# An Aromatic Ridge with Charged Edges: A Helical Minibinder on an Iron Chaperone

The target was an iron chaperone from Bacillota; the sequence may be one domain of it.

Target sequence: MMETLEEYVAIIPDAQQRTKFLMLCQWVSETFPELQLRFGWRQPMFTHHGTFILGLKQTKKYITVSPEVAAMKQFTARLDAIGYAHTDNTFRIGWQEIVDYELLQAIIQFNMEDKANCTTFWRAKPSKT

Starting binder sequence: DVIERLARFLRRLSEAEKLRVIYLLATGRYRAAFEIVYDNSEDPDEVHDFSWDNYAQNDPEAQ

Modelled complex:
């Protein structure tokens, strides 16, 4: 359905929000040129050699950032310090909140390093609960 | 909470749609299940947040 970032951001009705989302995605691509952008689950996703690194999703109230639960656990203290709302799996950057690019860079670097030998789209799950 | 949230999404569906969603979830076709839920939702952001958090990481179609 949506095959380009331009097609995706066109669904964002507010012009300033469209620009903010586009610039964030462009920053990821420019800072980490080895990542490949793909679309699935109604959102852009950045991958590295086929494994998921970071998802970004526009909503009416915020940008949802999805770095997998392992990264969420690793960075919980920094998310709390900057004040980004978060769940176990995602955090949110309000449209009026400043994007912390140093935090995003650290998260993406962590995932790329931690998943350097990952051969599946998601990190392997524990085999038992 | 997950069960209650899913039940709230299903309540908006016709009986035929409920059965279709249940079948799709039971057979691991999570994206297809939630496309039906999206079609009947007034809050697509809530549907995305729920489905992404609870189903996407187990979805063989994410590849």

The site was a strand surface flanked by loops. Its center was aromatic, with W41, F52 and W122 of the target close to M45 and F121. Around this lay polar and basic residues: R42, K57, K60, R92 and K125.

The 63-residue binder met the site with its third and fourth helices and the loop that follows. On helix 3, Y30 and R31 packed against target W41, while E35 and Y38 met target R42. On helix 4, W52 lay over the aromatic center, with D45, H48 and D49 nearer the polar rim. A62, in the closing loop, touched target F121 and W122.

The structures and the outcomes below were all computed by a predictive model, and no experiment has tested them. Each design was compared with the parent sequence, meaning the best one found up to that point.

## Helix 4 and the polar rim

The first design carried D53T. D53 sat on helix 4, where its backbone, not its side chain, hydrogen-bonded to target N89. The modelled interface improved, and T53 joined the parent sequence. The backbone bond to N89 remained, while binder D49 lost a hydrogen bond to target Y62. The edit exchanged a charged side chain for a small, neutral one, but the contacts do not show why that helped.

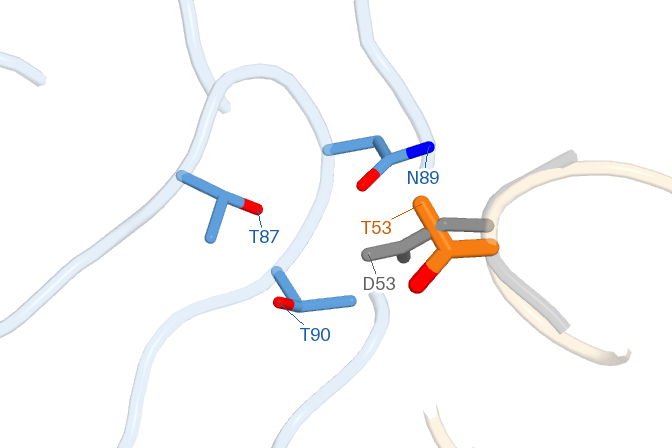
Close-up of D53T, with the old side chain in gray, the new one in orange and target residues T87, N89 and T90 in blue. In every panel, a dashed line is a polar contact in that particular model; a bond that most other predictions lack is treated as absent in the text.

The next edit was E46D, also on helix 4. E46 had no steady contact with the target, and the change kept the negative charge while shortening the side chain. The modelled interface deteriorated severely, and the parent sequence stood. The model no longer placed the binder with confidence, so there were no new contacts to read, and the old ones offer no explanation.

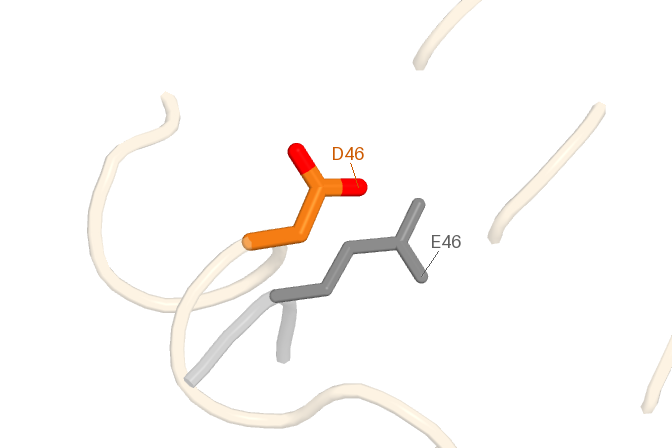
Close-up of E46D, with no target residue close enough to be drawn.

R31K/H48E changed both helices at once. R31 packed on target W41; the side chain of H48 hydrogen-bonded to Q43 and to the backbone of W41, and packed on K57. Here too the modelled interface deteriorated severely, without a dependable placement, and the edits were dropped. R31K kept the positive charge, whereas H48E replaced a ring with an acid, but the pair cannot be separated.

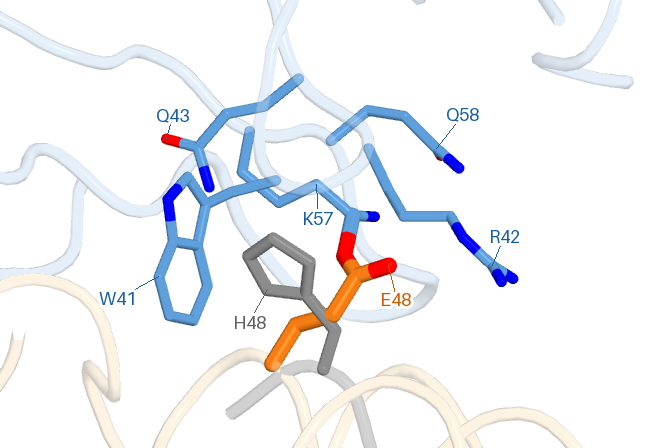
Close-up of H48E, with target residues W41, R42, Q43, K57 and Q58.

## The aromatic center and its surroundings

W52Q altered the residue with the broadest reach. W52 packed on W41, Q43, M45, F52, S66 and W122 of the target, and also hydrogen-bonded to S66. With glutamine there, the modelled interface deteriorated, and W52 was kept. Q52 hydrogen-bonded to target Q43 and S66 and packed on S66 and T90, but its aromatic contacts were gone. The binder shifted, and Y30 lost W41, E35 lost its salt bridge with R42, and D45 lost the backbone of K60. Glutamine probably could not replace the broad, nonpolar surface of tryptophan.

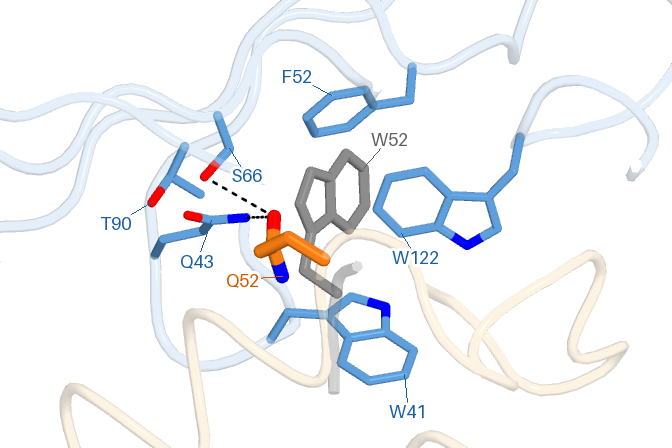
Close-up of W52Q, with the old binder laid onto the new pose and target residues W41, Q43, F52, S66, T90 and W122.

R31E/W52F paired a charge reversal on helix 3 with a smaller aromatic ring on helix 4. In the parent sequence, R31 packed on target W41, and W52 covered the aromatic center. The modelled interface held about level, so neither edit was carried forward. E31 still packed on W41 and added a side-chain hydrogen bond to its backbone. F52 kept the packing on W41, Q43, M45, F52 and W122 but lost S66. Binder D39 gained a salt bridge with R42, while A62 lost W122. The ring at position 52 likely preserved much of the nonpolar contact, though the pair alone cannot show what each edit did.

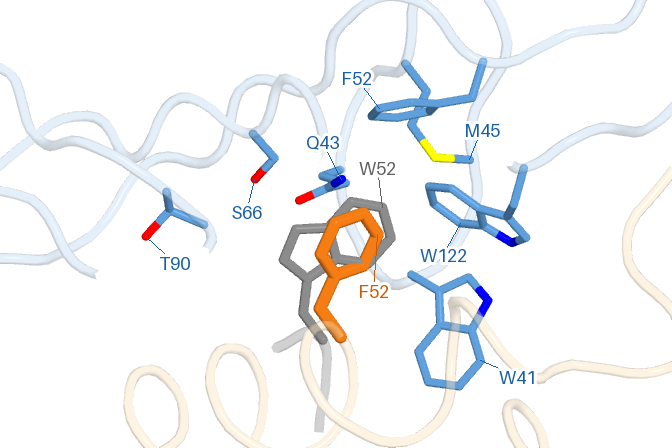
Close-up of W52F, with target residues W41, Q43, M45, F52, S66, T90 and W122.

D45E/H48V then altered two neighbors on the polar side of helix 4. D45 packed on target T59 and its side chain hydrogen-bonded to the backbone of K60; H48 had the W41, Q43 and K57 contacts already described. The modelled interface deteriorated, and both original residues stayed. E45 kept its predecessor's contacts and added a hydrogen bond to Q58. V48 packed on R42 and K57 but made no hydrogen bonds, as expected of a nonpolar side chain. That loss may have contributed, though the edits were not tested apart.

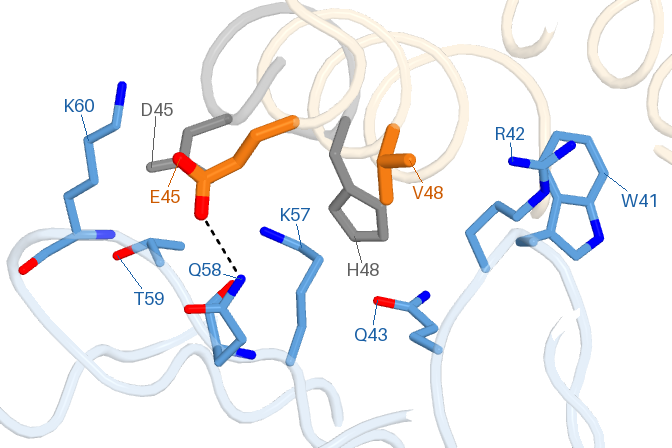
Close-up of H48V and D45E, with target residues W41, R42, Q43, K57, Q58, T59 and K60.

H48F/Q57G replaced the same histidine with a larger nonpolar ring and removed the side chain of Q57, which had packed on target W122. The modelled interface deteriorated severely, and the parent sequence was unchanged. Neither new residue held a steady target contact, and the binder shifted. W52 also lost M45. Glycine has no side chain with which to replace glutamine's packing, but the share of each edit remained unknown.

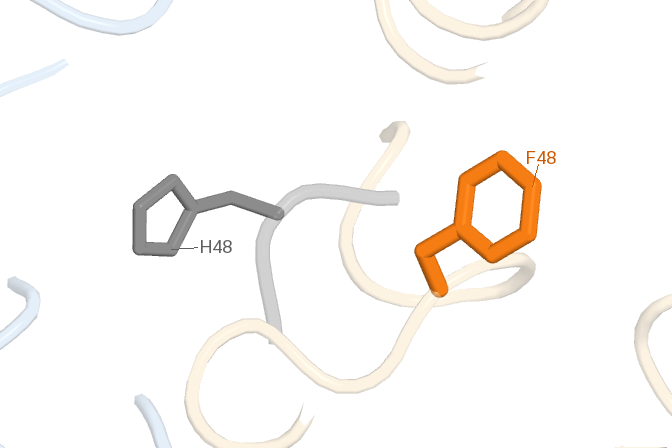
Close-up of H48F, with the old binder laid onto the new pose and no target residue close enough to be drawn.

W52F was next made on its own, against the same parent sequence as the earlier R31E/W52F pair. The starting contacts were again those of W52 across the aromatic center and its hydrogen bond to S66. This time the modelled interface deteriorated, and tryptophan stayed. F52 packed on W41, Q43, F52 and W122, but lost M45 and S66, and A62 lost W122. Phenylalanine is smaller and cannot form tryptophan's side-chain hydrogen bond, a likely reason for the loss. Since the pair had held level, R31E may have offset some of the cost in that setting.

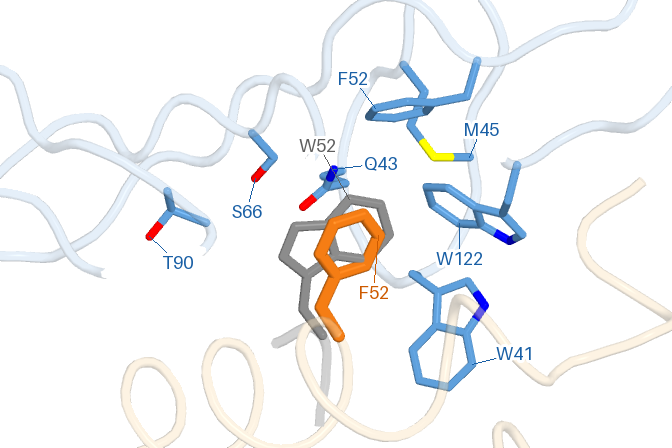
Close-up of W52F, with target residues W41, Q43, M45, F52, S66, T90 and W122.

E35F exchanged a helix 3 acid for an aromatic residue. E35 had formed a salt bridge with target R42. The modelled interface deteriorated severely, no trustworthy placement emerged, and E35 was retained. Phenylalanine has no charge with which to pair with arginine, so losing that attraction may have mattered.

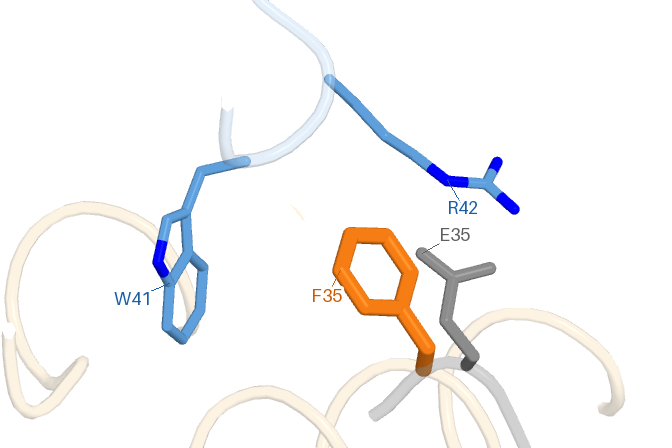
Close-up of E35F, with the variant laid onto the earlier design's pose and target residues W41 and R42.

## The closing loop and its neighbors

A62F enlarged a small residue in the loop after helix 4. A62 had packed on target F121 and W122. The modelled interface improved, and F62 entered the parent sequence. It packed on R38, G40, W41, M45 and F121, and its backbone hydrogen-bonded to W122. Nearby, binder Y55 gained packing on W41, and Q63 formed a backbone-to-backbone hydrogen bond with F121. The larger aromatic side chain probably covered more of the nonpolar surface than alanine's methyl group could.

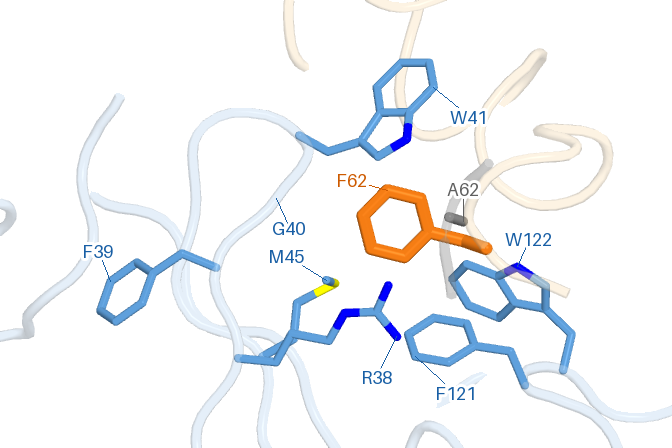
Close-up of A62F, with target residues R38, F39, G40, W41, M45, F121 and W122.

R31E, now alone and in the presence of F62, again replaced the arginine packed on target W41. The modelled interface deteriorated, and R31 stayed. E31 kept that packing and gained a side-chain hydrogen bond to the W41 backbone, but F62 lost its backbone bond to W122. The local contacts at position 31 looked no poorer, so they do not explain the result.

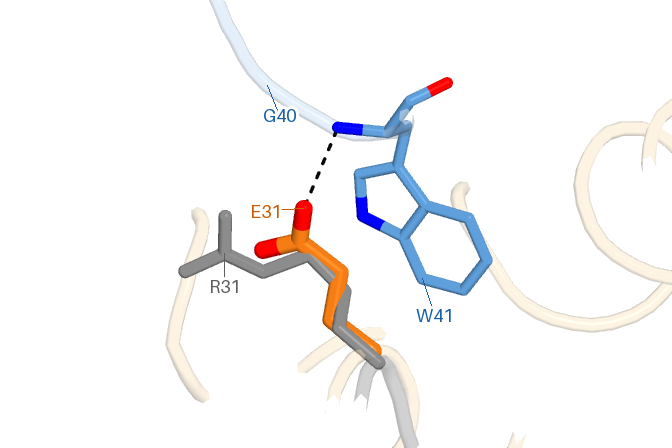
Close-up of R31E, with target residues G40 and W41.

D49E lengthened an acid on helix 4 that formed a salt bridge with target R92. The modelled interface deteriorated, and D49 remained. E49 kept the salt bridge, yet the backbone hydrogen bonds from F62 to W122 and from Q63 to F121 disappeared, while F62 gained packing on W122. Matching charge was evidently not enough; the longer side chain may have fitted less well.

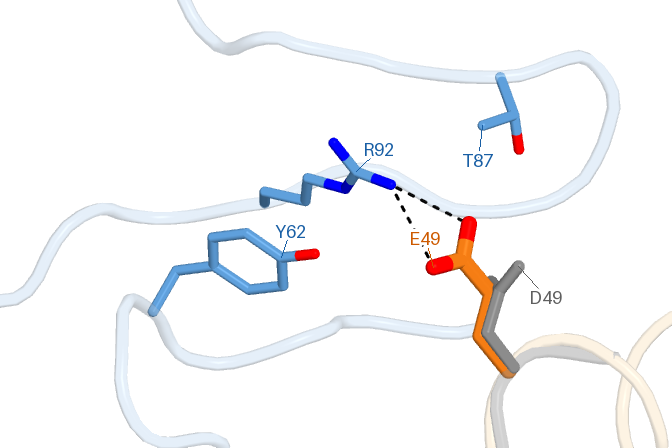
Close-up of D49E, with target residues Y62, T87 and R92.

H48F was then tried without a partner. H48 still reached Q43, K57 and the backbone of W41 on the target. The modelled interface deteriorated severely, so the histidine was kept. F48 found no steady contact, the binder shifted, and D45 lost both T59 and the backbone of K60. Phenylalanine's side chain cannot hydrogen-bond as histidine's does, which may have helped to unseat this edge.

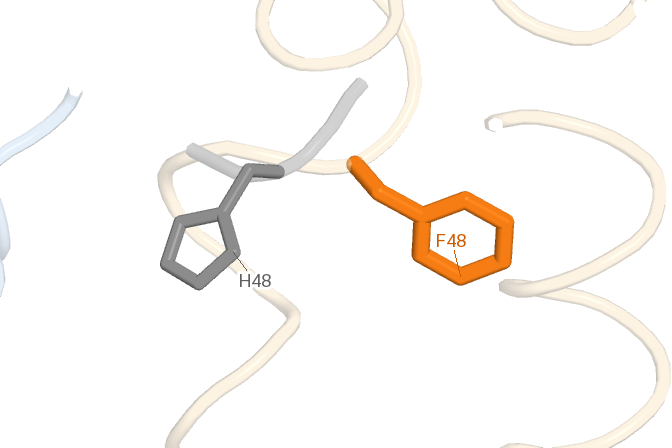
Close-up of H48F, with the old binder laid onto the new pose and no target residue close enough to be drawn.

## The arginine edge and the basic rim

Y38E/S51F put an acid on helix 3 and an aromatic ring on helix 4. Y38 had packed on target R42, and S51 on W41. The modelled interface improved, and both edits joined the parent sequence. E38 formed a salt bridge with R42, as did binder D39, while E35 exchanged its own salt bridge for packing on the same arginine. F51 still packed on W41, and Y55 lost that contact. Opposite charge at R42 and a larger ring beside W41 both suit their surroundings, but the gain belongs to the pair.

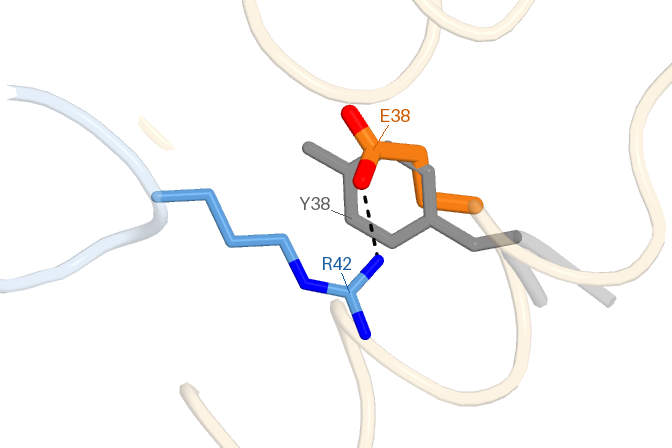
Close-up of Y38E, with target residue R42.

D45H replaced an acid that now formed a salt bridge with target K57, packed on T59 and hydrogen-bonded to the backbone of K60. The modelled interface deteriorated severely, and D45 was restored. H45 kept only the packing on T59. Histidine does not carry aspartate's negative charge, so the loss of attraction to lysine is a likely contributor.

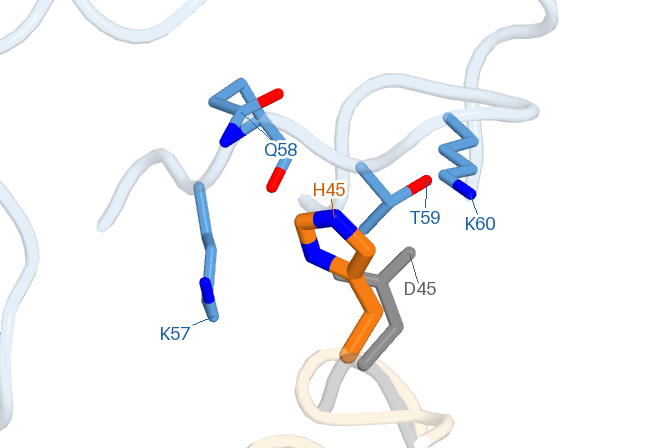
Close-up of D45H, with target residues K57, Q58, T59 and K60.

N58D, near the end of helix 4, gave a negative charge to a residue that had hydrogen-bonded to target K125. The modelled interface was essentially unchanged, and N58 stayed. D58 formed a salt bridge with K125 instead; either polar side chain could evidently serve this lysine.

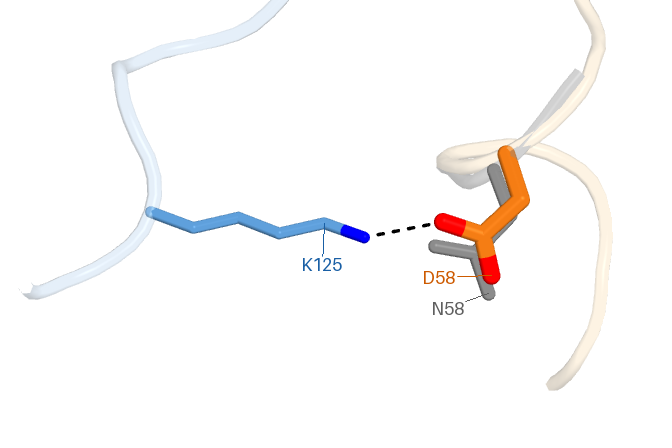
Close-up of N58D, with target residue K125.

R31E/H48F joined two edits already seen, now alongside E38, F51 and F62. R31 packed on target W41, while H48 packed on K57 and hydrogen-bonded to the W41 backbone. The modelled interface stayed about level, and neither edit was adopted. E31 packed on G40 and W41 and hydrogen-bonded to the W41 backbone; F48 packed on K57 and T64. Against that, D45 lost K57 and the K60 backbone, and W52 lost M45. E31's new hydrogen bond may have made up for the one lost with H48, but the altered surroundings could also have mattered.

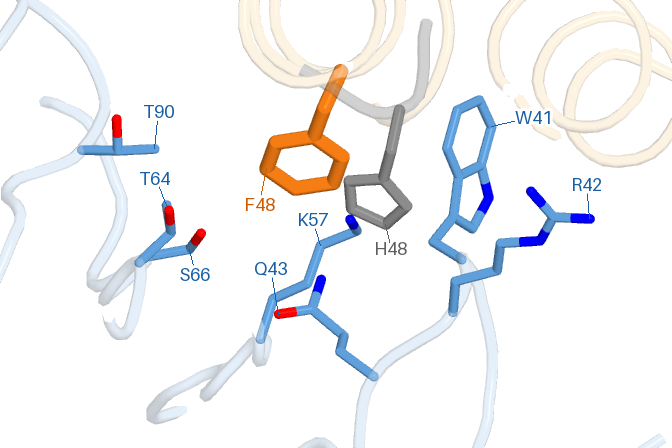
Close-up of H48F, with target residues W41, R42, Q43, K57, T64, S66 and T90.

The best design overall was therefore the parent sequence carrying Y38E, S51F, D53T and A62F. Its modelled interface was far better than the starting one, and its placement was predicted with confidence.

Final binder sequence: DVIERLARFLRRLSEAEKLRVIYLLATGRYRAAFEIVEDNSEDPDEVHDFFWTNYAQNDPEFQ

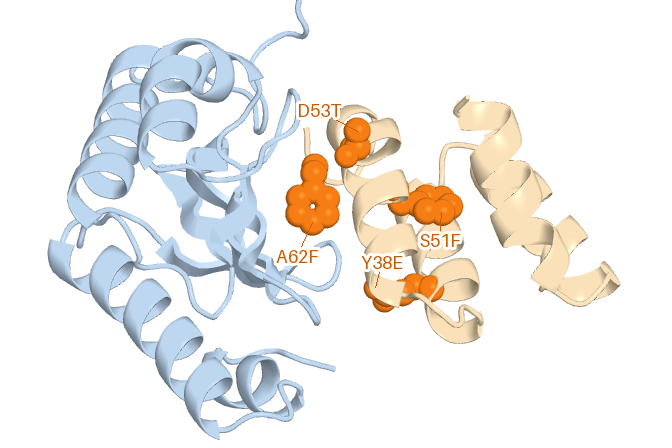
The whole final complex, with the target in pale blue, the binder in pale orange and the side chains that differ from the start as orange spheres.

## What this site wants from a binder

The predictions favored a broad aromatic surface over W41, M45, F52 and W122 of the target. Tryptophan at binder position 52 was the strongest choice tried: glutamine did worse, and phenylalanine did worse alone, though it held level beside R31E. Phenylalanine at position 62 extended this surface. Phenylalanine at 51 was favored only together with E38.

Around that center, the predictions favored acids facing basic residues: E35, E38 and D39 near R42, D45 near K57 and K60, and D49 near R92. Charge alone was not sufficient, since glutamate at 49 did worse despite keeping its salt bridge. At 58, asparagine and aspartate served about equally well opposite K125.

H48 was best left as a histidine able to hydrogen-bond; its replacements did worse except when phenylalanine accompanied E31. Position 31 depended on context, with glutamate unfavorable alone but tolerated in two pairs. Threonine at 53 was favored for reasons the contacts leave open. The predictions advise against shrinking or polarizing the aromatic center, removing the acids that face R42 and K57, and assuming that a residue without target contacts, such as E46, can be changed freely.